Tuning a minibinder against ribonuclease H

The binder covers a mostly polar surface of ribonuclease H from the Patescibacteria group, where helices and loops present asparagines, glutamines, histidines and charged side chains around a small hydrophobic patch.

Target sequence: MKINQVLYVYTDGGARGNPGPAAIGVVISKAHNEQDGSIITRFGRRVGETTNNVAEYRAVIAALEFIATQKLPCQRINFFLDSQLVVSQLTGEFKIKQPHLRTLVDSVHALVRRLGTEVSFTHVSRSRNKHADELVNQALDDPDMTASA

Starting binder, 64 residues: QNELMDVFSEREQNAIIELFEEMQAAGYSIEGWEGELAEYADMFTDEQEKPFYRLFEEFLRAQQ

Here is the predicted structure of the unmutated complex.
């Protein structure tokens, strides 16, 4: 009944303008690298007007909320982001003085605690995050994406 | 001007490079980026802040 499942989650967030129209992209799979048929879900959506860094954090939050809401069985969640700032703030290596970023970090940590699952955050190059980036761009290029969900 | 980078760790340097790459790709406007610059500067010590803003000034000069 219990499965020793590891989830691999690629997220991206971005804005056109800073602040400006922003979107997130999320890919959740059962295997490292999205090359096989292991993708559980992928989604992208607009998140209003905000900054690049806020959008990056909102993508992580959206992925954690999806996992919690869908009750995906897993013993570990490995996140991959192409933002060094966000990864290092989530791991505690970088300071967080801006209140709005602190609020977002606290939200991520609260969701991780509620899930009770081991979670890691790893920086990857932009070229290794192409699918999440494509979802962001698709959402930004089609302003009616939120209406179709 | 690699000397300004010497006060930053490797991960701090990566974050700075990523910021400047984002600004270059978006077609730079200083008014649109002040808030994000502050978010990056907040992770630095007082002694790192001047070198960070000098790196930013050099980046702006290189964009003209």
């Amino acid at each position: 009944m219990k499965i020793n499942q590891v989830l691999y989650v690629y997220t991206d967030g971005g804005a056109r303008g800073n602040p400006g129209p922003a979107a997130i992209g999320v890919v959740i799979s059962k295997a490292h690298n999205e090359q096989d048929g292991s993708i559980i879900t992928r989604f992208g959506r607009r998140v209003g007007e905000t900054t690049n860094n806020v959008a990056e954090y909102r993508a992580v939050i959206a992925a954690l909320e999806f996992i919690a809401t869908q009750k995906l069985p897993c013993q570990r969640i490995n996140f991959f982001l192409d933002s060094q700032l966000v990864v290092s703030q989530l791991t505690g290596e970088f300071k967080i003085k801006q209140p709005h970023l602190r609020t977002l970090v606290d939200s991520v940590h609260a969701l991780v605690r509620r899930l009770g699952t081991e979670v890691s955050f790893t920086h990857v190059s932009r070229s290794r995050n192409k699918h999440a980036d494509e979802l962001v761009n698709q959402a930004l290029d089609d302003p009616d994406m939120t209406a179709s969900a | 001007q690699n000397e300004l980078m010497d006060v930053f760790s490797e991960r701090e340097q990566n974050a700075i490079i990523e910021l400047f790459e984002e600004m270059q790709a978006a077609g730079y406007s200083i008014e649109g980026w002040e808030g994000e610059l502050a978010e990056y500067a907040d992770m630095f010590t007082d002694e790192q802040e001047k070198p960070f803003y000098r790196l930013f000034e050099e980046f702006l000069r290189a964009q003209q």

All structures and effects on binding described here are computed by a model, not measured. Each candidate is made from the running best, initially the starting binder, and compared with it.

1. What happens when the binder's helix 3 takes E to S at position 36 and E to Y at position 39? Result: The candidate greatly underperforms in silico. In the starting binder, E36 hydrogen bonds to target N18 and N52, and E39 to target N53 and H100. The variant has no reliable placement, perhaps because those bonds are disrupted, but neither change can be blamed alone.

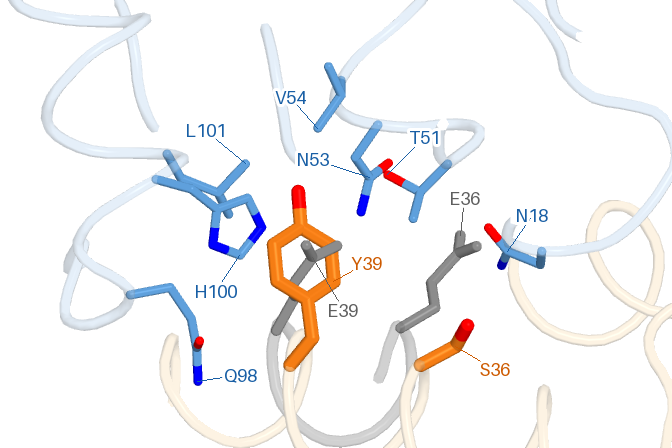
E to S at 36 and E to Y at 39, overlaid on the earlier pose near target N18, N53 and H100, with old side chains gray, new ones orange and target residues blue. In every panel, a dashed line is a polar contact in that particular model; the text goes by what most predictions agree on, which may be fewer bonds.

2. How does E to R at position 36 fare? Result: It underperforms in silico by a wide margin. The model cannot settle on a bound arrangement. Arginine is longer than glutamate and mainly donates hydrogen bonds, so it probably cannot reproduce the fit with target N18 and N52.

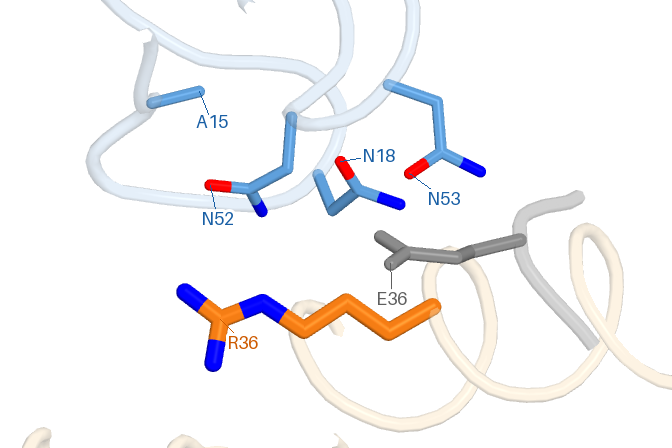
E to R at 36, with target N18, N52 and N53.

3. What does E to K at position 18, in helix 2, do? Result: The candidate roughly ties the running best in silico and is not kept. Glutamate hydrogen bonds to target H123 and the backbone of Q84, whereas lysine only rests against Q84. The binder also sits differently, so the tie does not show that the two are interchangeable.

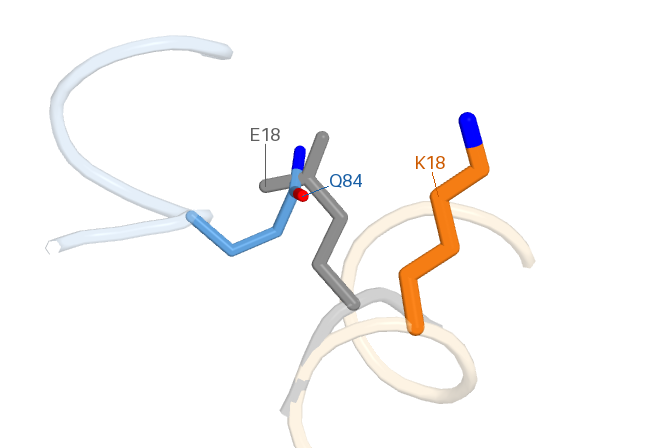
E to K at 18 beside target Q84, with the old binder overlaid on the new pose.

4. What follows from G to A at loop position 32 with M to G at position 43, in helix 3? Result: The pair underperforms heavily in silico. Beforehand, G32 grazes target N18 and P19, while M43 lies against target L85 and F94; afterward, no dependable complex emerges. Losing methionine's hydrophobic contact is a plausible cause, though the loop change may contribute.

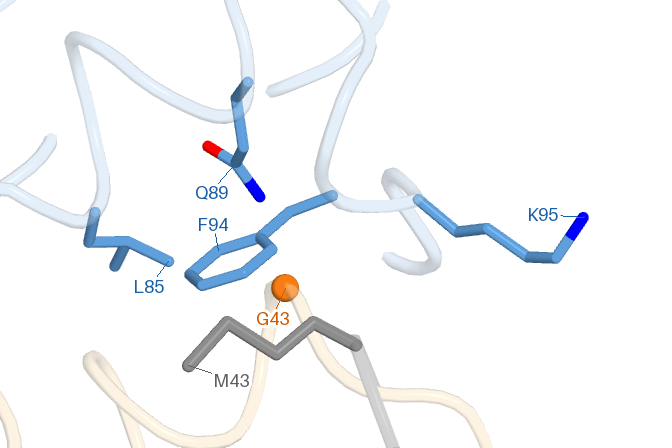
M to G at 43, with target L85, F94 and K95.

5. How do R to K at position 11 and N to Q at position 14, both in helix 2, perform? Result: Together they outperform the running best in silico and are carried forward. Lysine keeps arginine's salt bridge to target E93 and its contacts with Q84 and F94. Glutamine, one carbon longer than asparagine, still touches target Q84 and also reaches H123. That reach may help, but the changes are not tested separately.

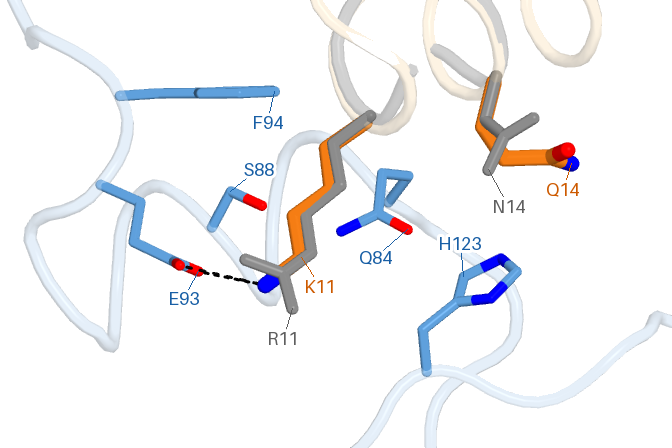
R to K at 11 and N to Q at 14, with target Q84, E93, F94 and H123.

6. What is the effect of E to D at position 22, in helix 2? Result: This candidate outperforms in silico and becomes the running best. Glutamate only brushes target N52 and R126, while aspartate forms a salt bridge with R126, and binder E18 gains contact with that arginine too. The shorter side chain seems to position the same charge better.

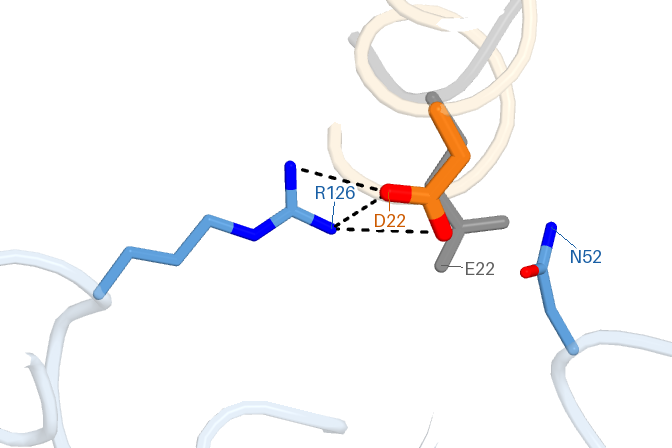
E to D at 22, with target N52 and R126.

7. What if helix 3 takes E to H at position 36 and Y to H at position 40? Result: In silico, the candidate underperforms severely. H36 keeps a hydrogen bond to target N18 and touches N52, and H40 meets target L85 as tyrosine does, but binder M43 loses L85. These modest differences do not readily explain so large a drop.

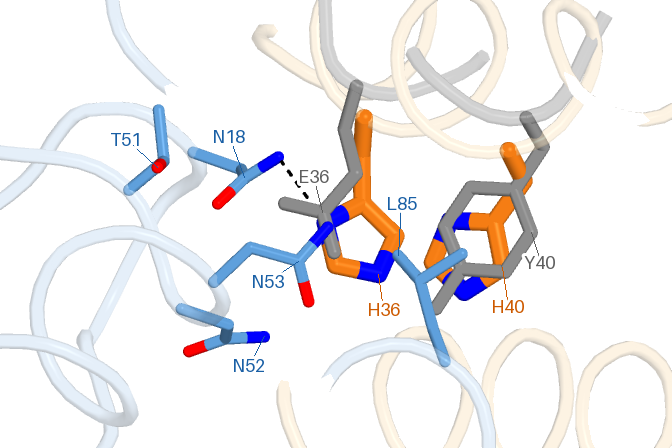
E to H at 36 and Y to H at 40, with target N18, N52 and L85.

8. Where does E to W at position 18 leave the design? Result: It greatly underperforms in silico. In the running best, E18 nestles against target S83, Q84 and R126 and hydrogen bonds to H123 and the Q84 backbone. Tryptophan yields no trustworthy placement, suggesting that its bulky ring suits this polar site poorly.

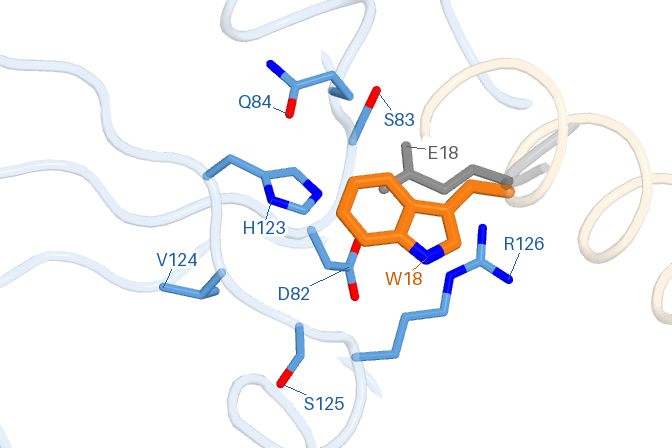
E to W at 18, overlaid on the earlier pose near target S83, Q84, H123 and R126.

9. How does D to F at position 22 compare? Result: It underperforms in silico. Phenylalanine leans on target N52 but gives up the salt bridge to R126, and binder E18 loses its hold on that arginine as well. The new packing apparently does not make up for the lost charge pairing.

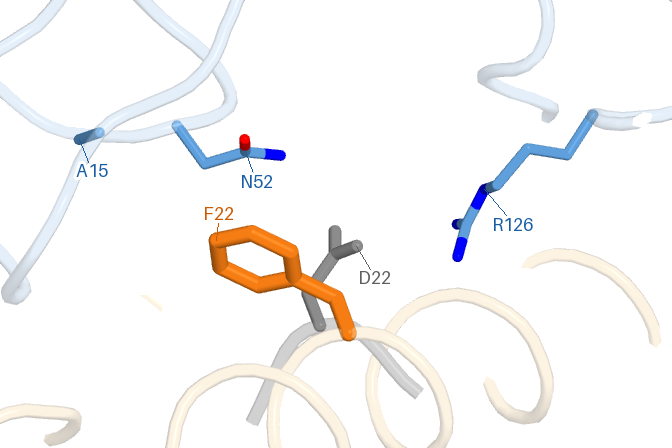
D to F at 22, with target N52 and R126.

10. What comes of E to Q at position 18? Result: The change underperforms sharply in silico. The binder can no longer be placed with confidence. Glutamine has nearly glutamate's shape without its charge, so the original arrangement near target H123 and R126 probably depends on the carboxylate.

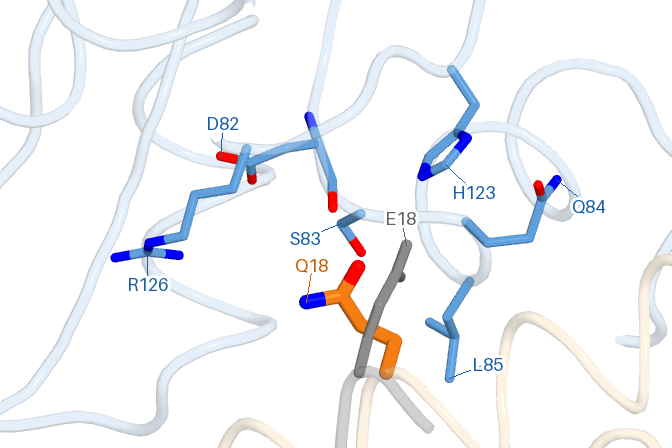
E to Q at 18, with target Q84, H123 and R126.

11. How does the design respond to D to E at position 42, in helix 3? Result: It performs about equally in silico, and aspartate stays. Both acids contact and hydrogen bond with target K97 and Q98, although binder E39 loses its packing against target H100. This site appears to tolerate the extra length.

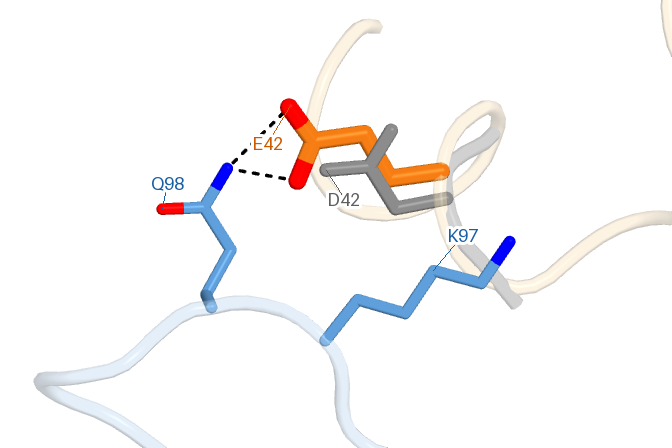
D to E at 42, with target K97 and Q98.

12. What does M to K at position 43 bring? Result: The candidate underperforms in silico by a large amount. Methionine touches target L85, F94 and K95, while lysine retains only F94, and binder E18 gains packing with target H123. A charged tip is probably a poor match for the hydrophobic patch.

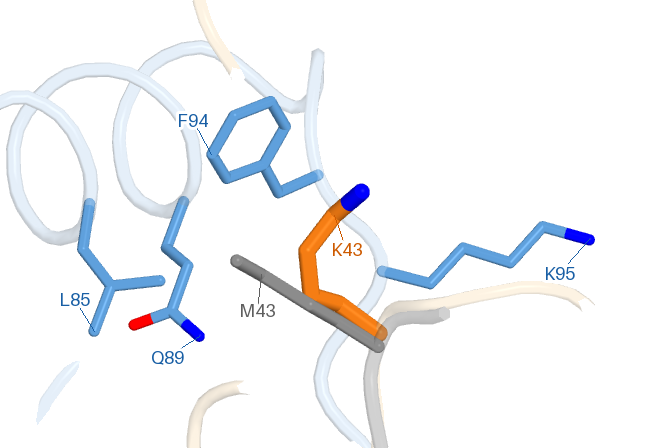
M to K at 43, with target L85, F94 and K95.

13. How does Y to I at position 40 turn out? Result: Isoleucine underperforms tyrosine in silico. The aromatic ring rests on target L85, whereas the shorter, branched side chain scarcely reaches L85 or N53. Binder E36 gains contact with target N53, and E39 a hydrogen bond to target T51, but these seem not to compensate.

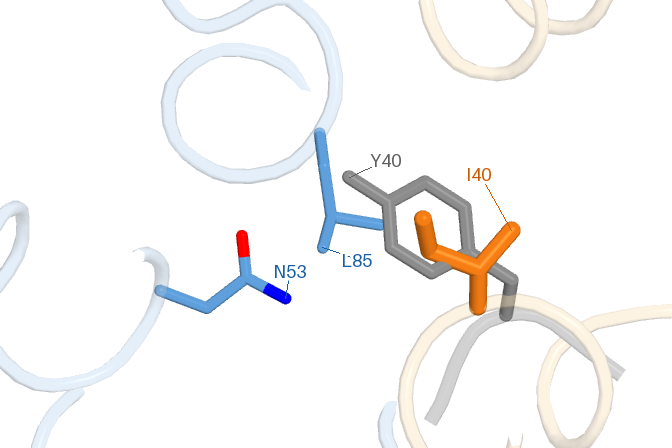
Y to I at 40, with target N53 and L85.

14. What happens with A to L at position 15, in helix 2? Result: It underperforms heavily in silico. Alanine fits against target Q84 and L85, and with leucine the model finds no convincing complex. There is probably too little room for the larger side chain.

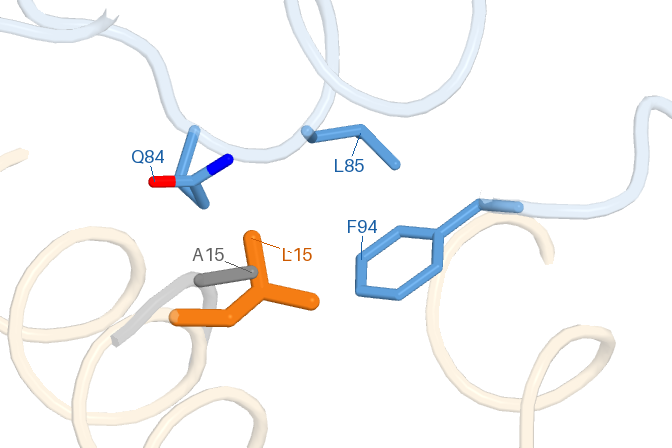
A to L at 15, with target Q84, L85 and F94.

15. How does W to L at position 33, in helix 3, fare? Result: By a wide margin, it underperforms in silico. Tryptophan lies against target N18, while leucine makes no lasting contact and the binder shifts position. The broad ring may help set the binder's orientation.

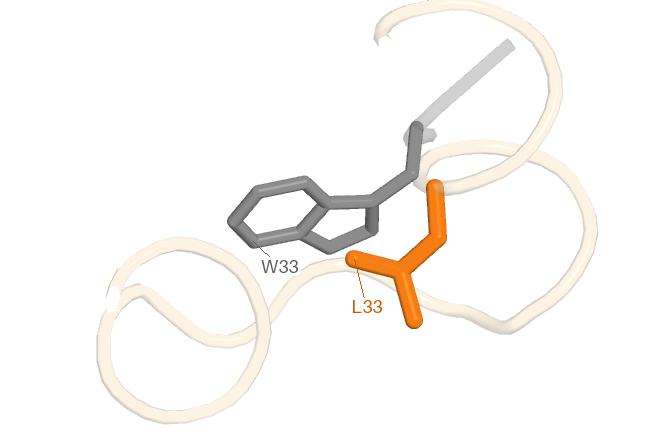
W to L at 33, with the old binder overlaid on the new pose.

16. What do Q to K at position 14 and E to D at position 21, both in helix 2, do? Result: The pair underperforms in silico. K14 still touches target Q84 and H123, but D21 loses glutamate's salt bridge to target R126. Binder E18 trades packing on R126 for H123, while G32 and E36 gain contacts with target N18 and N52, respectively. The lost bridge is a plausible cause, though it is not isolated.

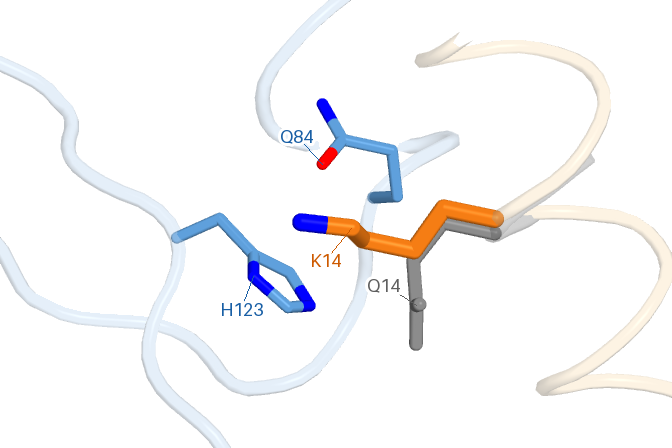
Q to K at 14, with target Q84 and H123.

17. What if E to K at position 18 accompanies D to G at position 22? Result: This combination underperforms in silico. The binder sits differently, with K18 touching only target Q84 and G22 offering no salt bridge to target R126. Lysine is roughly neutral in candidate 3, but the running best now engages R126 through both positions and may have more to lose.

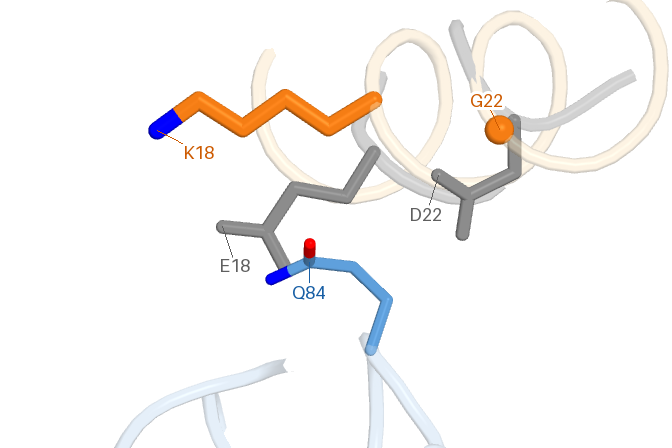
E to K at 18 and D to G at 22, with target Q84 and the old binder overlaid on the new pose.

18. What is the effect of E to Q at position 12, in helix 2? Result: It outperforms the running best in silico and is kept. Both side chains lie against target F94, so the local contacts do not explain the gain, though a neutral amide may suit that ring better. Elsewhere, binder E36 gains packing on target N52 and a hydrogen bond to its backbone, and E39 gains a hydrogen bond to target T51.

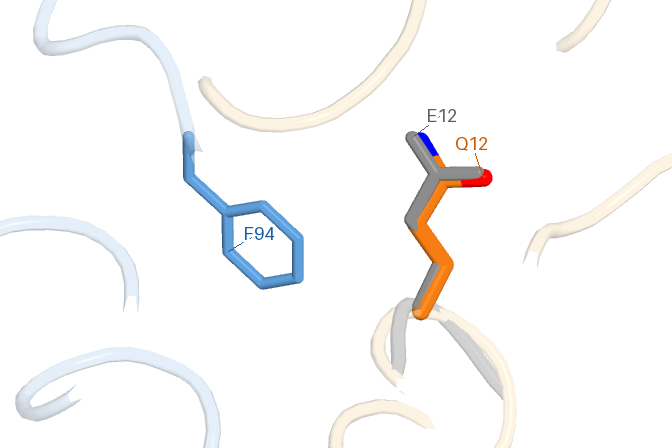
E to Q at 12, with target F94.

The overall best is candidate 18, which carries R to K at position 11, E to Q at position 12, N to Q at position 14 and E to D at position 22. It far outperforms the starting binder in silico, and its interface is predicted with confidence.

Final sequence: QNELMDVFSEKQQQAIIELFEDMQAAGYSIEGWEGELAEYADMFTDEQEKPFYRLFEEFLRAQQ

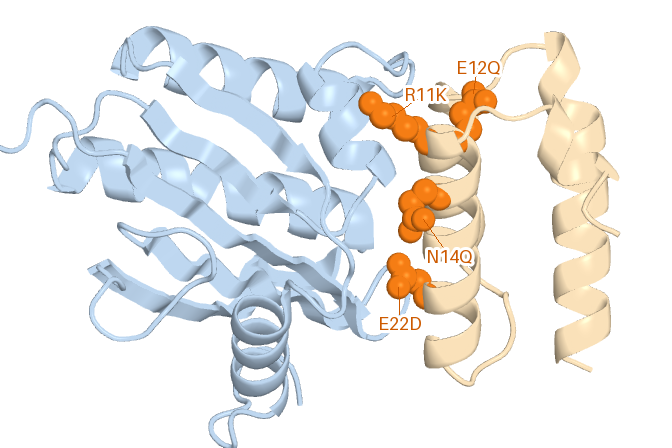
The whole final complex, with the target pale blue, the binder pale orange and side chains that differ from the start as orange spheres.

Along helix 2, the predictions favor acids around target R126: glutamate at 18, which also hydrogen bonds to target Q84 and H123, aspartate at 22 and, less certainly, glutamate at 21. They favor a small alanine at 15 and a neutral glutamine at 12, beside target F94. Lysine at 11, bridging to target E93, and glutamine at 14, reaching target H123, are supported as a pair.

Along helix 3, the predictions favor tryptophan at 33 against target N18, tyrosine at 40 on target L85, and methionine at 43 across target L85 and F94. Glutamates at 36 and 39 supply hydrogen bonds to the target's asparagines and their polar neighbors, and either acid serves at 42. For predicted binding, the things to avoid are bulk at 15, tryptophan or glutamine at 18, loss of the acid at 22, smaller aliphatic replacements for the rings at 33 and 40, and positive charge at 36 or 43.